The target was an endonuclease from Caudoviricetes.

Target sequence: MFSDSKSEQLPTWPECKDKPTSLPNCNEMMHGKLLFKPEPVSYVVEHKYNPDFLLMAPEGKLLVEVKGYFQESSEAAKYIWVRKSLPEGEELVFVFERPQTEFHWLKKRKDGTRQTMAEWADKNEFRWFTLESFKEQYFVAKE

Starting nanobody binder, numbered sequentially along the chain: DVQLVESGGGLVQPGGSLRLSCAASESDISDYAIAWYRQGPGEQRELVAVIMVGGRTIYADSVKGRFTISRDNAKNMVYLLMSNLRPEDTAVYYCNRQGGSPWGQGTQVTVSS

Backbone model:
Amino acid sequence: MFSDSKSEQLPTWPECKDKPTSLPNCNEMMHGKLLFKPEPVSYVVEHKYNPDFLLMAPEGKLLVEVKGYFQESSEAAKYIWVRKSLPEGEELVFVFERPQTEFHWLKKRKDGTRQTMAEWADKNEFRWFTLESFKEQYFVAKE
Amino acid sequence: DVQLVESGGGLVQPGGSLRLSCAASESDISDYAIAWYRQGPGEQRELVAVIMVGGRTIYADSVKGRFTISRDNAKNMVYLLMSNLRPEDTAVYYCNRQGGSPWGQGTQVTVSS
């Protein structure tokens, strides 16, 4: 069941305010041809991202972001959009300098802690490494 | 910390199949990304496959199309189904969680005629 409450209070067109009423009503003519407050349309804004490094790994192309800290929540959200935009065979991974760093803009949980960078990456399904574990995985010294 | 135990390895002929299991004894692994690694004789431990918390998977190119990682959260298990096995797949296989956990003993897979 639907109601069409949007059409009940149509605005007066500015050019119609001073028009006489002796001919077809100006405001009705304008609204008869126009849809007031139509359904929204979507639009797209393109953004570019440069990773810190690119690594060709056995599992594919890795975009590597080395992070010590996110400055604000919009930066963390950016990486989620970057991942959504990557073609198959490419992956964004993080190297965290201090994975247990807490996000300062978040409220403390009941235990007195805030979400950490590692917890954020886990929850958002990003692979992450420390510098040491990244080197062990991809840059092993022979002997 | 999460303790993971690998099992299901063995001797198999080229072209054969095995299913490896990764079990947690003390913790719920449904909260973690779990990965399989392998290490051949004298080689570095290398990534084989990853399964994320939400089920997204990642594979090394050398095993794509042949290996399948899966999880069964109700049983607290992660599996690696290995098909069309080759001699170069011979290795000790380990599972581990994202963020690191102590390495287990692994499970030996030997592919030989």
């Amino acid at each position: 069941m639907f109601s069409d409450s949007k059409s009940e209070q149509l605005p007066t067109w500015p050019e119609c305010k001073d028009k006489p009423t002796s001919l077809p009503n100006c405001n009705e003519m304008m609204h008869g041809k126009l849809l007031f407050k139509p359904e929204p349309v979507s639009y797209v804004v393109e953004h570019k991202y440069n990773p810190d490094f690119l690594l060709m790994a056995p599992e594919g192309k890795l975009l590597v972001e080395v992070k010590g800290y996110f400055q604000e929540s919009s930066e963390a959200a950016k990486y989620i959009w970057v991942r959504k935009s990557l073609p198959e065979g490419e992956e964004l991974v993080f190297v965290f300098e201090r994975p247990q760093t807490e996000f300062h803009w978040l409220k403390k949980r009941k235990d007195g802690t805030r979400q950490t960078m590692a917890e954020w990456a886990d929850k958002n399904e990003f692979r992450w490494f420390t510098l040491e574990s990244f080197k062990e995985q991809y840059f092993v010294a022979k002997e | 910390d999460v303790q993971l135990v690998e099992s299901g390895g063995g001797l198999v002929q080229p072209g054969g199949s095995l299913r490896l299991s990764c079990a947690a004894s003390e913790s719920d692994i449904s909260d973690y990304a779990i990965a399989w690694y392998r290490q051949g004789p004298g080689e570095q431990r290398e990534l084989v496959a990853v399964i994320m918390v939400g089920g997204r998977t990642i594979y090394a190119d050398s095993v794509k199309g042949r290996f399948t990682i899966s999880r069964d959260n109700a049983k607290n298990m992660v599996y690696l189904l290995m098909s069309n096995l080759r001699p170069e797949d011979t290795a000790v296989y380990y599972c581990n969680r994202q963020g690191g956990s102590p390495w287990g003993q692994g499970t030996q897979v030997t592919v030989s005629s």

All structures and outcomes here come from computed predictions of the interface, and no affinity was measured.

The first trial modified the binder through V50T and R56Q, both in CDR2, and its predicted affinity fell. Val50 had rested against the target's Arg127, while Arg56, though near the like charge of target Arg83, had hydrogen-bonded to the target backbone at Glu125. The variant could not be placed reliably. Either the added polarity at 50 or the shorter reach at 56 may have been responsible.

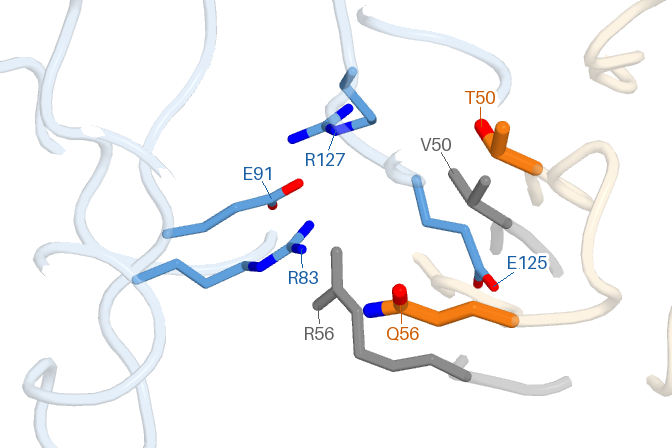
R56Q and V50T near target Arg83, Glu91, Glu125 and Arg127, with old side chains gray, new ones orange and target residues blue. Dashes in these pictures mark polar contacts in a single prediction; the text counts only contacts that most of the models share.

The predicted consequence of V50P, R56G, Y59H and G99L was weakened binding, with no dependable binding geometry. Binder Tyr59 and Gly99 had only grazed the target's Glu59 and Trp128, respectively. Proline removes a backbone hydrogen-bond donor and glycine removes the side chain, so both were plausible liabilities in CDR2, though neither was isolated.

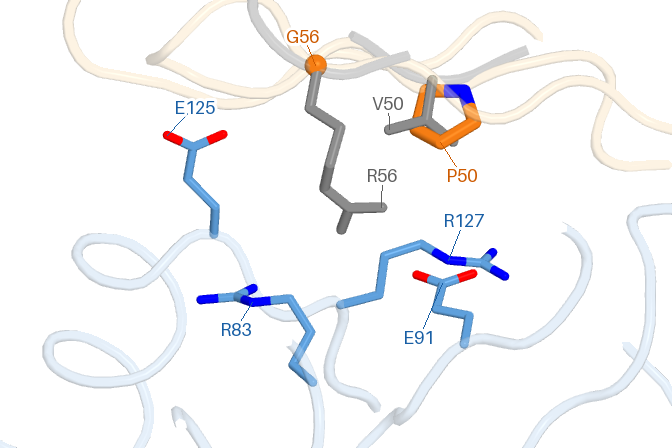
R56G and V50P, overlaid on the earlier pose, near target Arg83, Glu91, Glu125 and Arg127.

Taken together, M52F, V53I, R56I and G99S were a predicted loss for binding. The binder's flexible Met52 had lain against target Glu125 and Phe126, and a rigid ring may have fitted less easily. Isoleucine also could not reproduce Arg56's side-chain hydrogen bond. The variant's position was too uncertain to separate these effects.

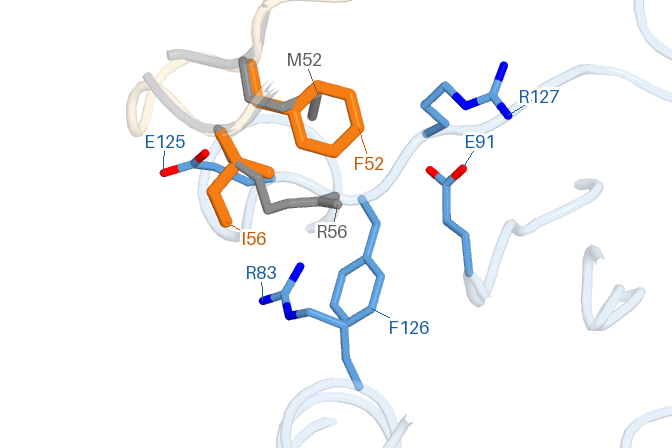
M52F and R56I, overlaid on the earlier pose, near target Arg83, Glu125, Phe126 and Arg127.

The variant with V50Y and G99E seemed, in the prediction, to bind less strongly than the current lead. It put a large ring where valine had met target Arg127, and a negative charge in CDR3 beside target Trp128. Crowding or an unpaired charge were possible causes, but no clear pose emerged.

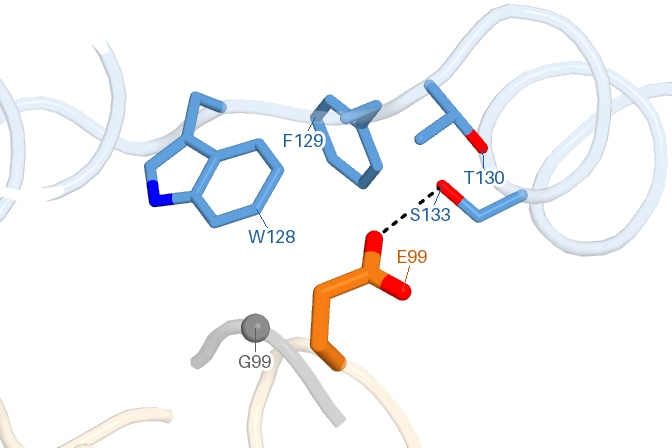
G99E near target Trp128, Phe129, Thr130 and Ser133.

Q98V, in CDR3, left the nanobody a weaker binder by prediction. Gln98 had hydrogen-bonded to the target's Asp122 and to its backbone at Phe126 and Trp128. Valine's side chain can make no such bonds, and the variant found no convincing placement, suggesting that this position needed a polar group.

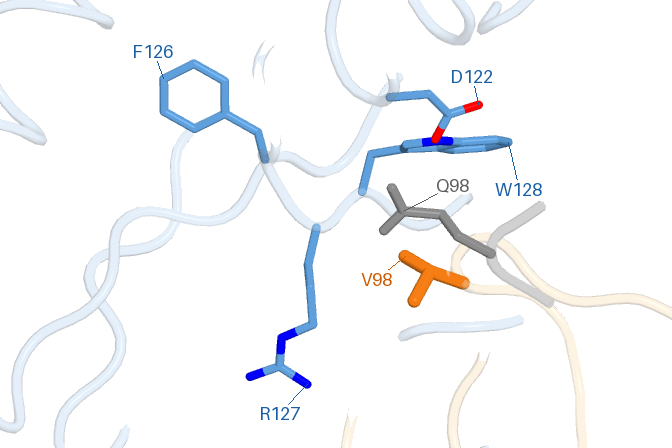
Q98V near target Asp122, Phe126, Arg127 and Trp128.

The computed outcome of I58V and Q98E was an improvement. Glu98 exchanged the glutamine's hydrogen bonds for a salt bridge with target Arg127, a hydrogen bond to Gln137 and packing against Phe129. In CDR2, the smaller Val58 kept contact with target Glu59 but let go of Glu91 and Arg127. Binder Tyr37 and Trp103 gained hydrogen bonds to Gln137 and Glu136, respectively, on a target helix. Charge pairing was an attractive explanation, although the mutations were not tested apart. Both passed into the new lead.

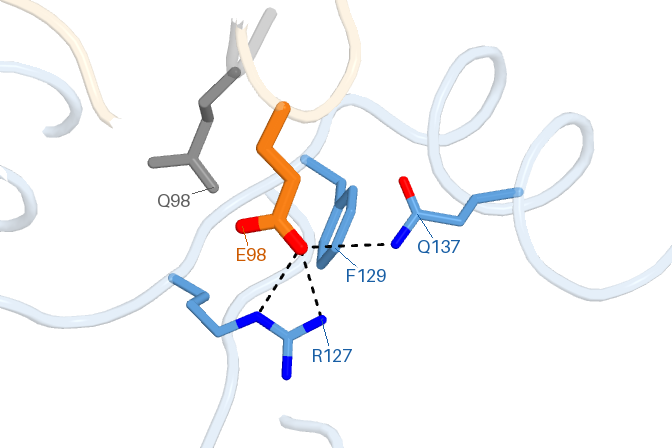
Q98E near target Arg127, Phe129 and Gln137, with the old binder overlaid on the new pose.

With G54R and G55N in CDR2, predicted affinity held steady. Gly54 had used its backbone to hydrogen-bond to target Glu125. Arginine instead lay against that residue and bonded to the target backbone at Lys123, while binder position 55 stayed marginal. One bond seemed to have replaced another, and the current lead was kept.

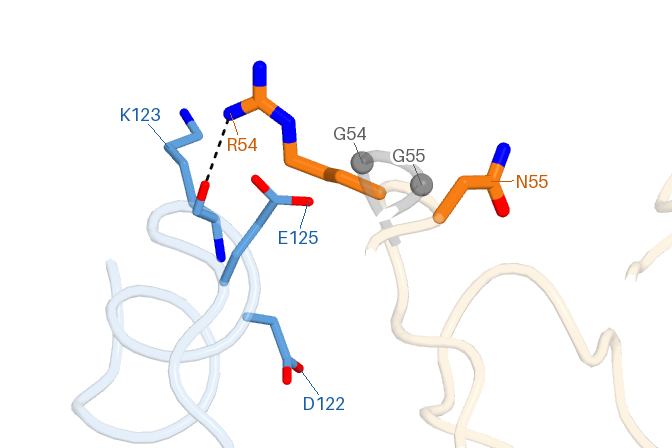
G54R and G55N near target Asp122, Lys123 and Glu125.

The consequence of G54K was preserved binding in the model. Lysine retained the backbone bond to target Glu125, reached the target backbone at Lys123 and lay against both residues. These extra contacts brought no evident benefit, and the mutation was not adopted.

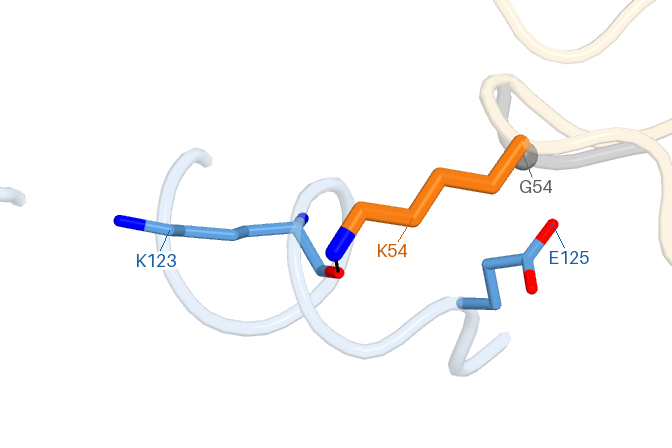
G54K near target Lys123 and Glu125.

V53F amounted to a large predicted loss for binding. Binder Val53 had sat against Asp122 on a target helix, and the variant had no trustworthy pose. A bulky aromatic ring probably suited that close, acidic neighbor poorly.

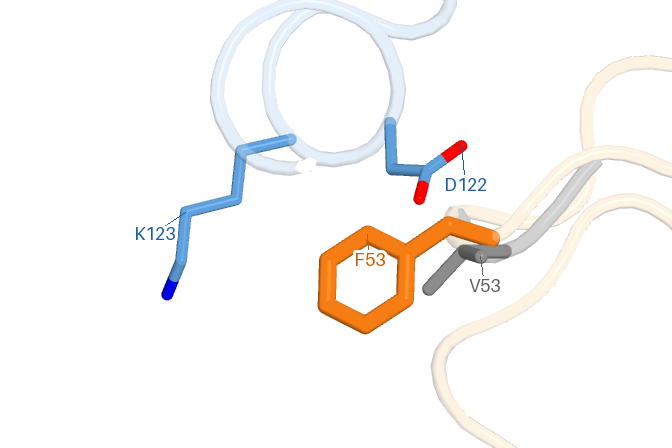
V53F near target Asp122 and Lys123.

The G54L and E98M variant was predicted to bind far less strongly than the current lead, and its placement was unresolved. Methionine lacks the carboxylate that had engaged target Arg127 and Gln137. That offered a likely explanation, though leucine beside target Glu125 could also have contributed.

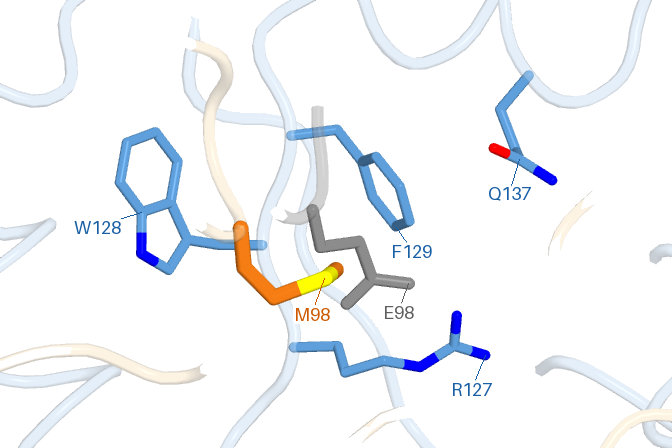
E98M near target Arg127, Trp128, Phe129 and Gln137.

Y32L, V58I, E98Q and S101T left a much weaker predicted binder, with no settled pose. Tyr32 in CDR1 and Ser101 in CDR3 had made no consistent contact with the target. The other mutations undid the sixth trial and removed the charge paired with target Arg127, so the result was consistent with that salt bridge mattering, without proving it.

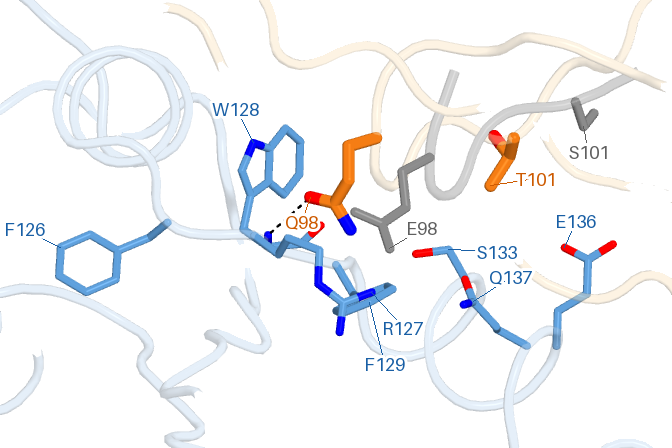
E98Q and S101T near target Phe126 to Phe129, Ser133, Glu136 and Gln137.

The outcome of G54S for predicted engagement was a loss, and the variant could not be positioned with confidence. Serine could in principle have kept glycine's backbone bond to target Glu125, and the much larger lysine had been tolerated. The contacts did not explain this result.

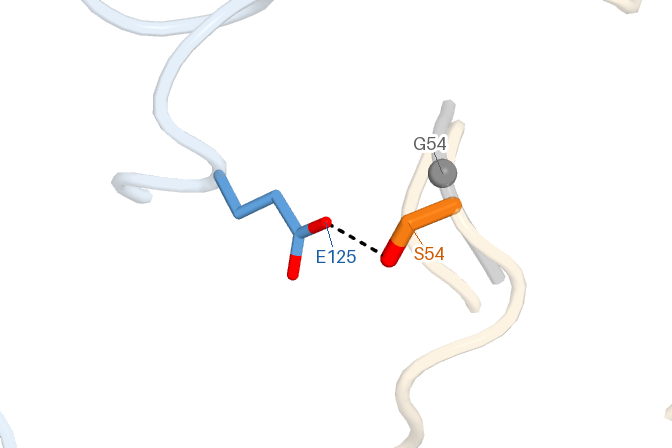
G54S near target Glu125.

When the binder was modified through G99H, its predicted affinity rose sharply. Gly99 had merely brushed target Ser133 and Gln137, whereas histidine settled against target Trp128. Neighboring Glu98 lost its packing against target Arg127 but kept the salt bridge and gained a backbone hydrogen bond to Ser133. A flat, polar ring apparently complemented the tryptophan and filled space that glycine had left unused. This variant became the current lead.

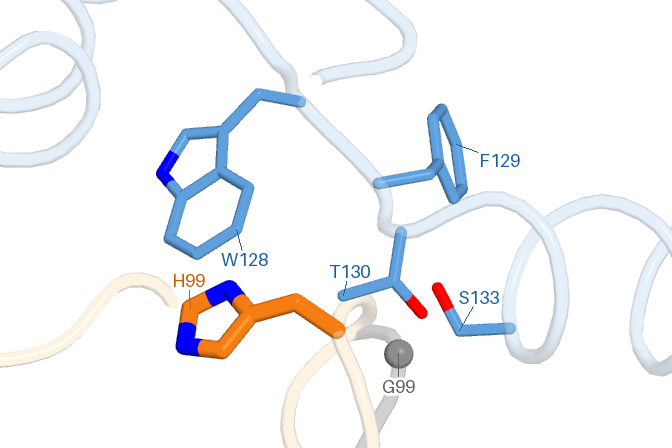
G99H near target Trp128, Phe129, Thr130 and Ser133.

The computed consequence of M52L and V53T was essentially unchanged binding. Leu52 kept methionine's contacts with target Glu125 and Arg127 and added Phe126. Thr53, similar in shape to valine but bearing a hydroxyl, hydrogen-bonded to the target backbone at Asp122. Binder Gly55 gained a backbone bond to target Glu125, while Ala60 lost touch with target Pro58. The gains and losses may have balanced, and the current lead stood.

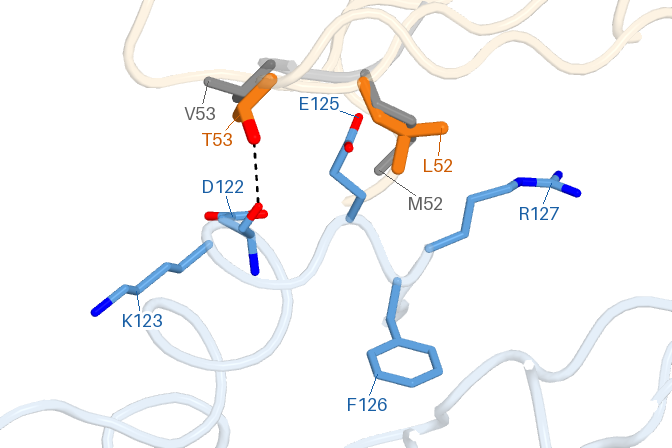
M52L and V53T near target Asp122, Lys123, Glu125, Phe126 and Arg127.

M52L and V53T, now joined by G55I and V58N, were a predicted gain for binding. Leu52 and Thr53 sat much as in the previous trial. Where Val58 had only leaned on target Glu59, asparagine also hydrogen-bonded to that residue's backbone and to Glu91 on a target strand. Ile55 made the backbone bond to target Glu125 that glycine had managed one trial earlier. Binder Val50 regained contact with target Arg127, while Arg56 gave up a salt bridge with target Glu91 and its bond to the Glu125 backbone, lying against Arg83 and Glu125 instead.

The comparison with the previous trial pointed to G55I, V58N or both, with asparagine's neutral amide offering the clearer chemical rationale in this acidic patch. The whole set was carried forward.

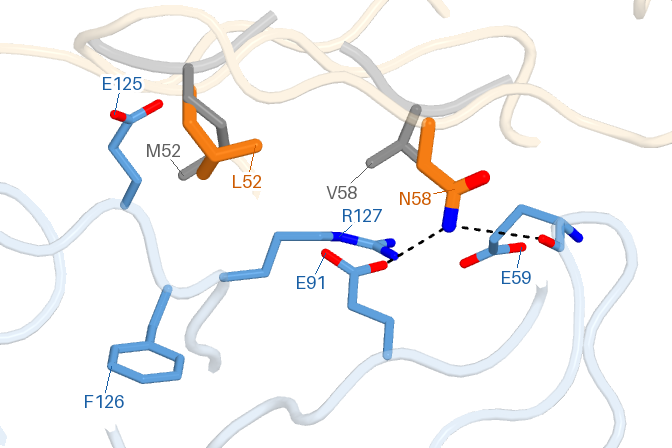
M52L and V58N near target Glu59, Glu91, Glu125, Phe126 and Arg127.

The variant carrying L52F, G54T, N58R and Y59D appeared in the model to bind far less strongly than the current lead. Phe52 kept leucine's partners, Thr54 hydrogen-bonded to target Glu125, and Asp59 had no stable contact. Arg58 formed a salt bridge with target Glu91, but lost Glu59 and approached the positive Arg83. The whole binder shifted, gaining contacts elsewhere but losing Tyr37's bond to target Gln137, Gln44's contact with Val140 and Val50's with Arg127. The new salt bridge evidently did not make up for the rest.

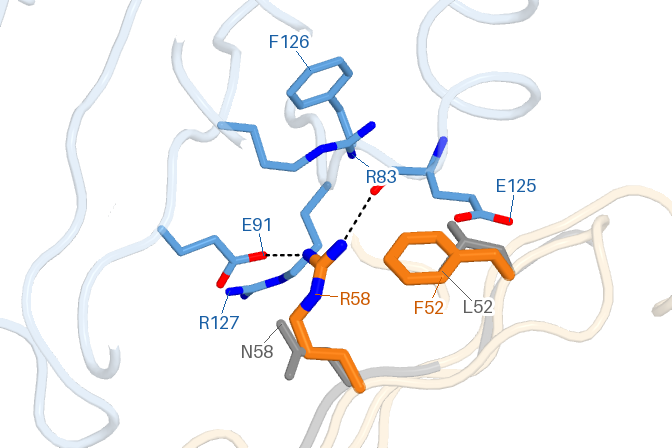
N58R and L52F near target Arg83, Glu91, Glu125 and Arg127, with the old binder overlaid on the new pose.

N58D and H99G left the nanobody a far weaker binder in the calculation, without a reliable pose. Aspartate put a negative charge where asparagine had donated hydrogen bonds, among target Glu59 and Glu91. Glycine removed the ring that, in the current lead, both lay against and hydrogen-bonded to target Trp128. Either mutation could have been costly.

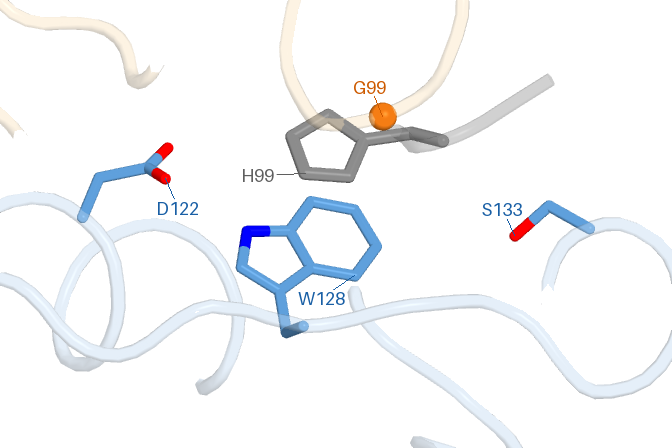
H99G, overlaid on the earlier pose, near target Asp122, Trp128 and Ser133.

The predicted outcome of H99I was a large loss, again with uncertain placement. Isoleucine offered bulk but neither a flat ring nor side-chain hydrogen bonds to target Trp128 and its backbone. Simply filling the space therefore seemed insufficient.

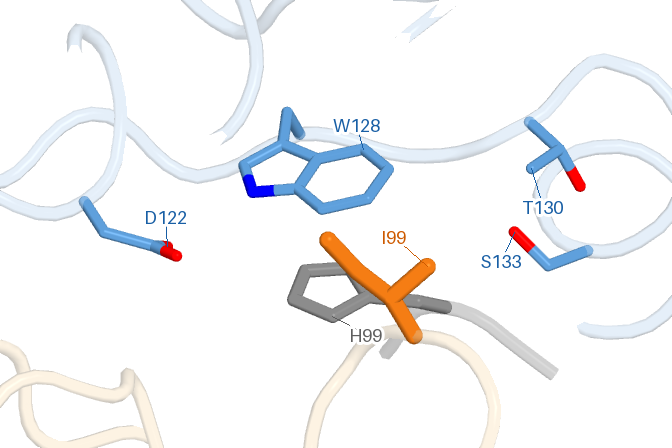
H99I, overlaid on the earlier pose, near target Asp122, Trp128, Thr130 and Ser133.

The best design came from the fifteenth trial and differed from the start by M52L, V53T, G55I, I58N, Q98E and G99H. It had a confidently modelled interface and was predicted to bind far better than the starting nanobody.

Final sequence: DVQLVESGGGLVQPGGSLRLSCAASESDISDYAIAWYRQGPGEQRELVAVILTGIRTNYADSVKGRFTISRDNAKNMVYLLMSNLRPEDTAVYYCNREHGSPWGQGTQVTVSS

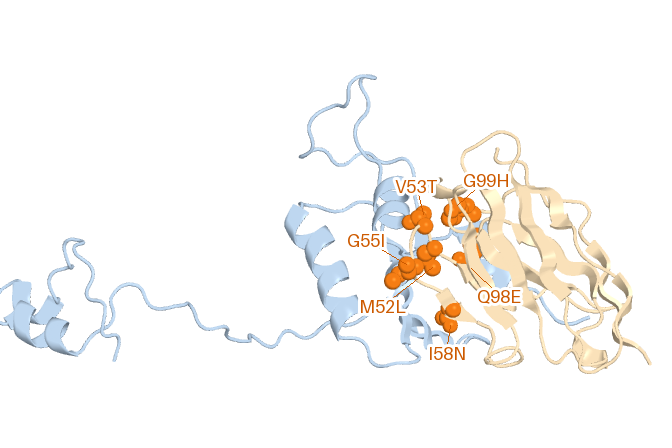
The whole final complex, with the target pale blue, the binder pale orange and side chains that differ from the start as orange spheres.

The predictions favored a binder that gripped the target loop from Glu125 to Phe129 with both CDR2 and CDR3. The clearest preference was for histidine at binder position 99, offering a polar ring to target Trp128. Beside it, glutamate at 98 paired with target Arg127 and reached Gln137. In CDR2, the favored arrangement had aliphatic residues at 50 and 52 against target Arg127, a compact residue at 53 against Asp122, backbone bonds from 54 to 56 toward Glu125, and a neutral hydrogen-bond donor at 58 for Glu59 and Glu91. Framework residues Tyr37, Gln44, Leu47 and Asp61 supplied support around these contacts.

The predictions argued most directly against phenylalanine at 53, serine at 54, valine at 98 and isoleucine at 99. Variants with a charge at 58, rings at 50 or 52, or a replacement for Arg56 also fared worse, though always in combination with other mutations.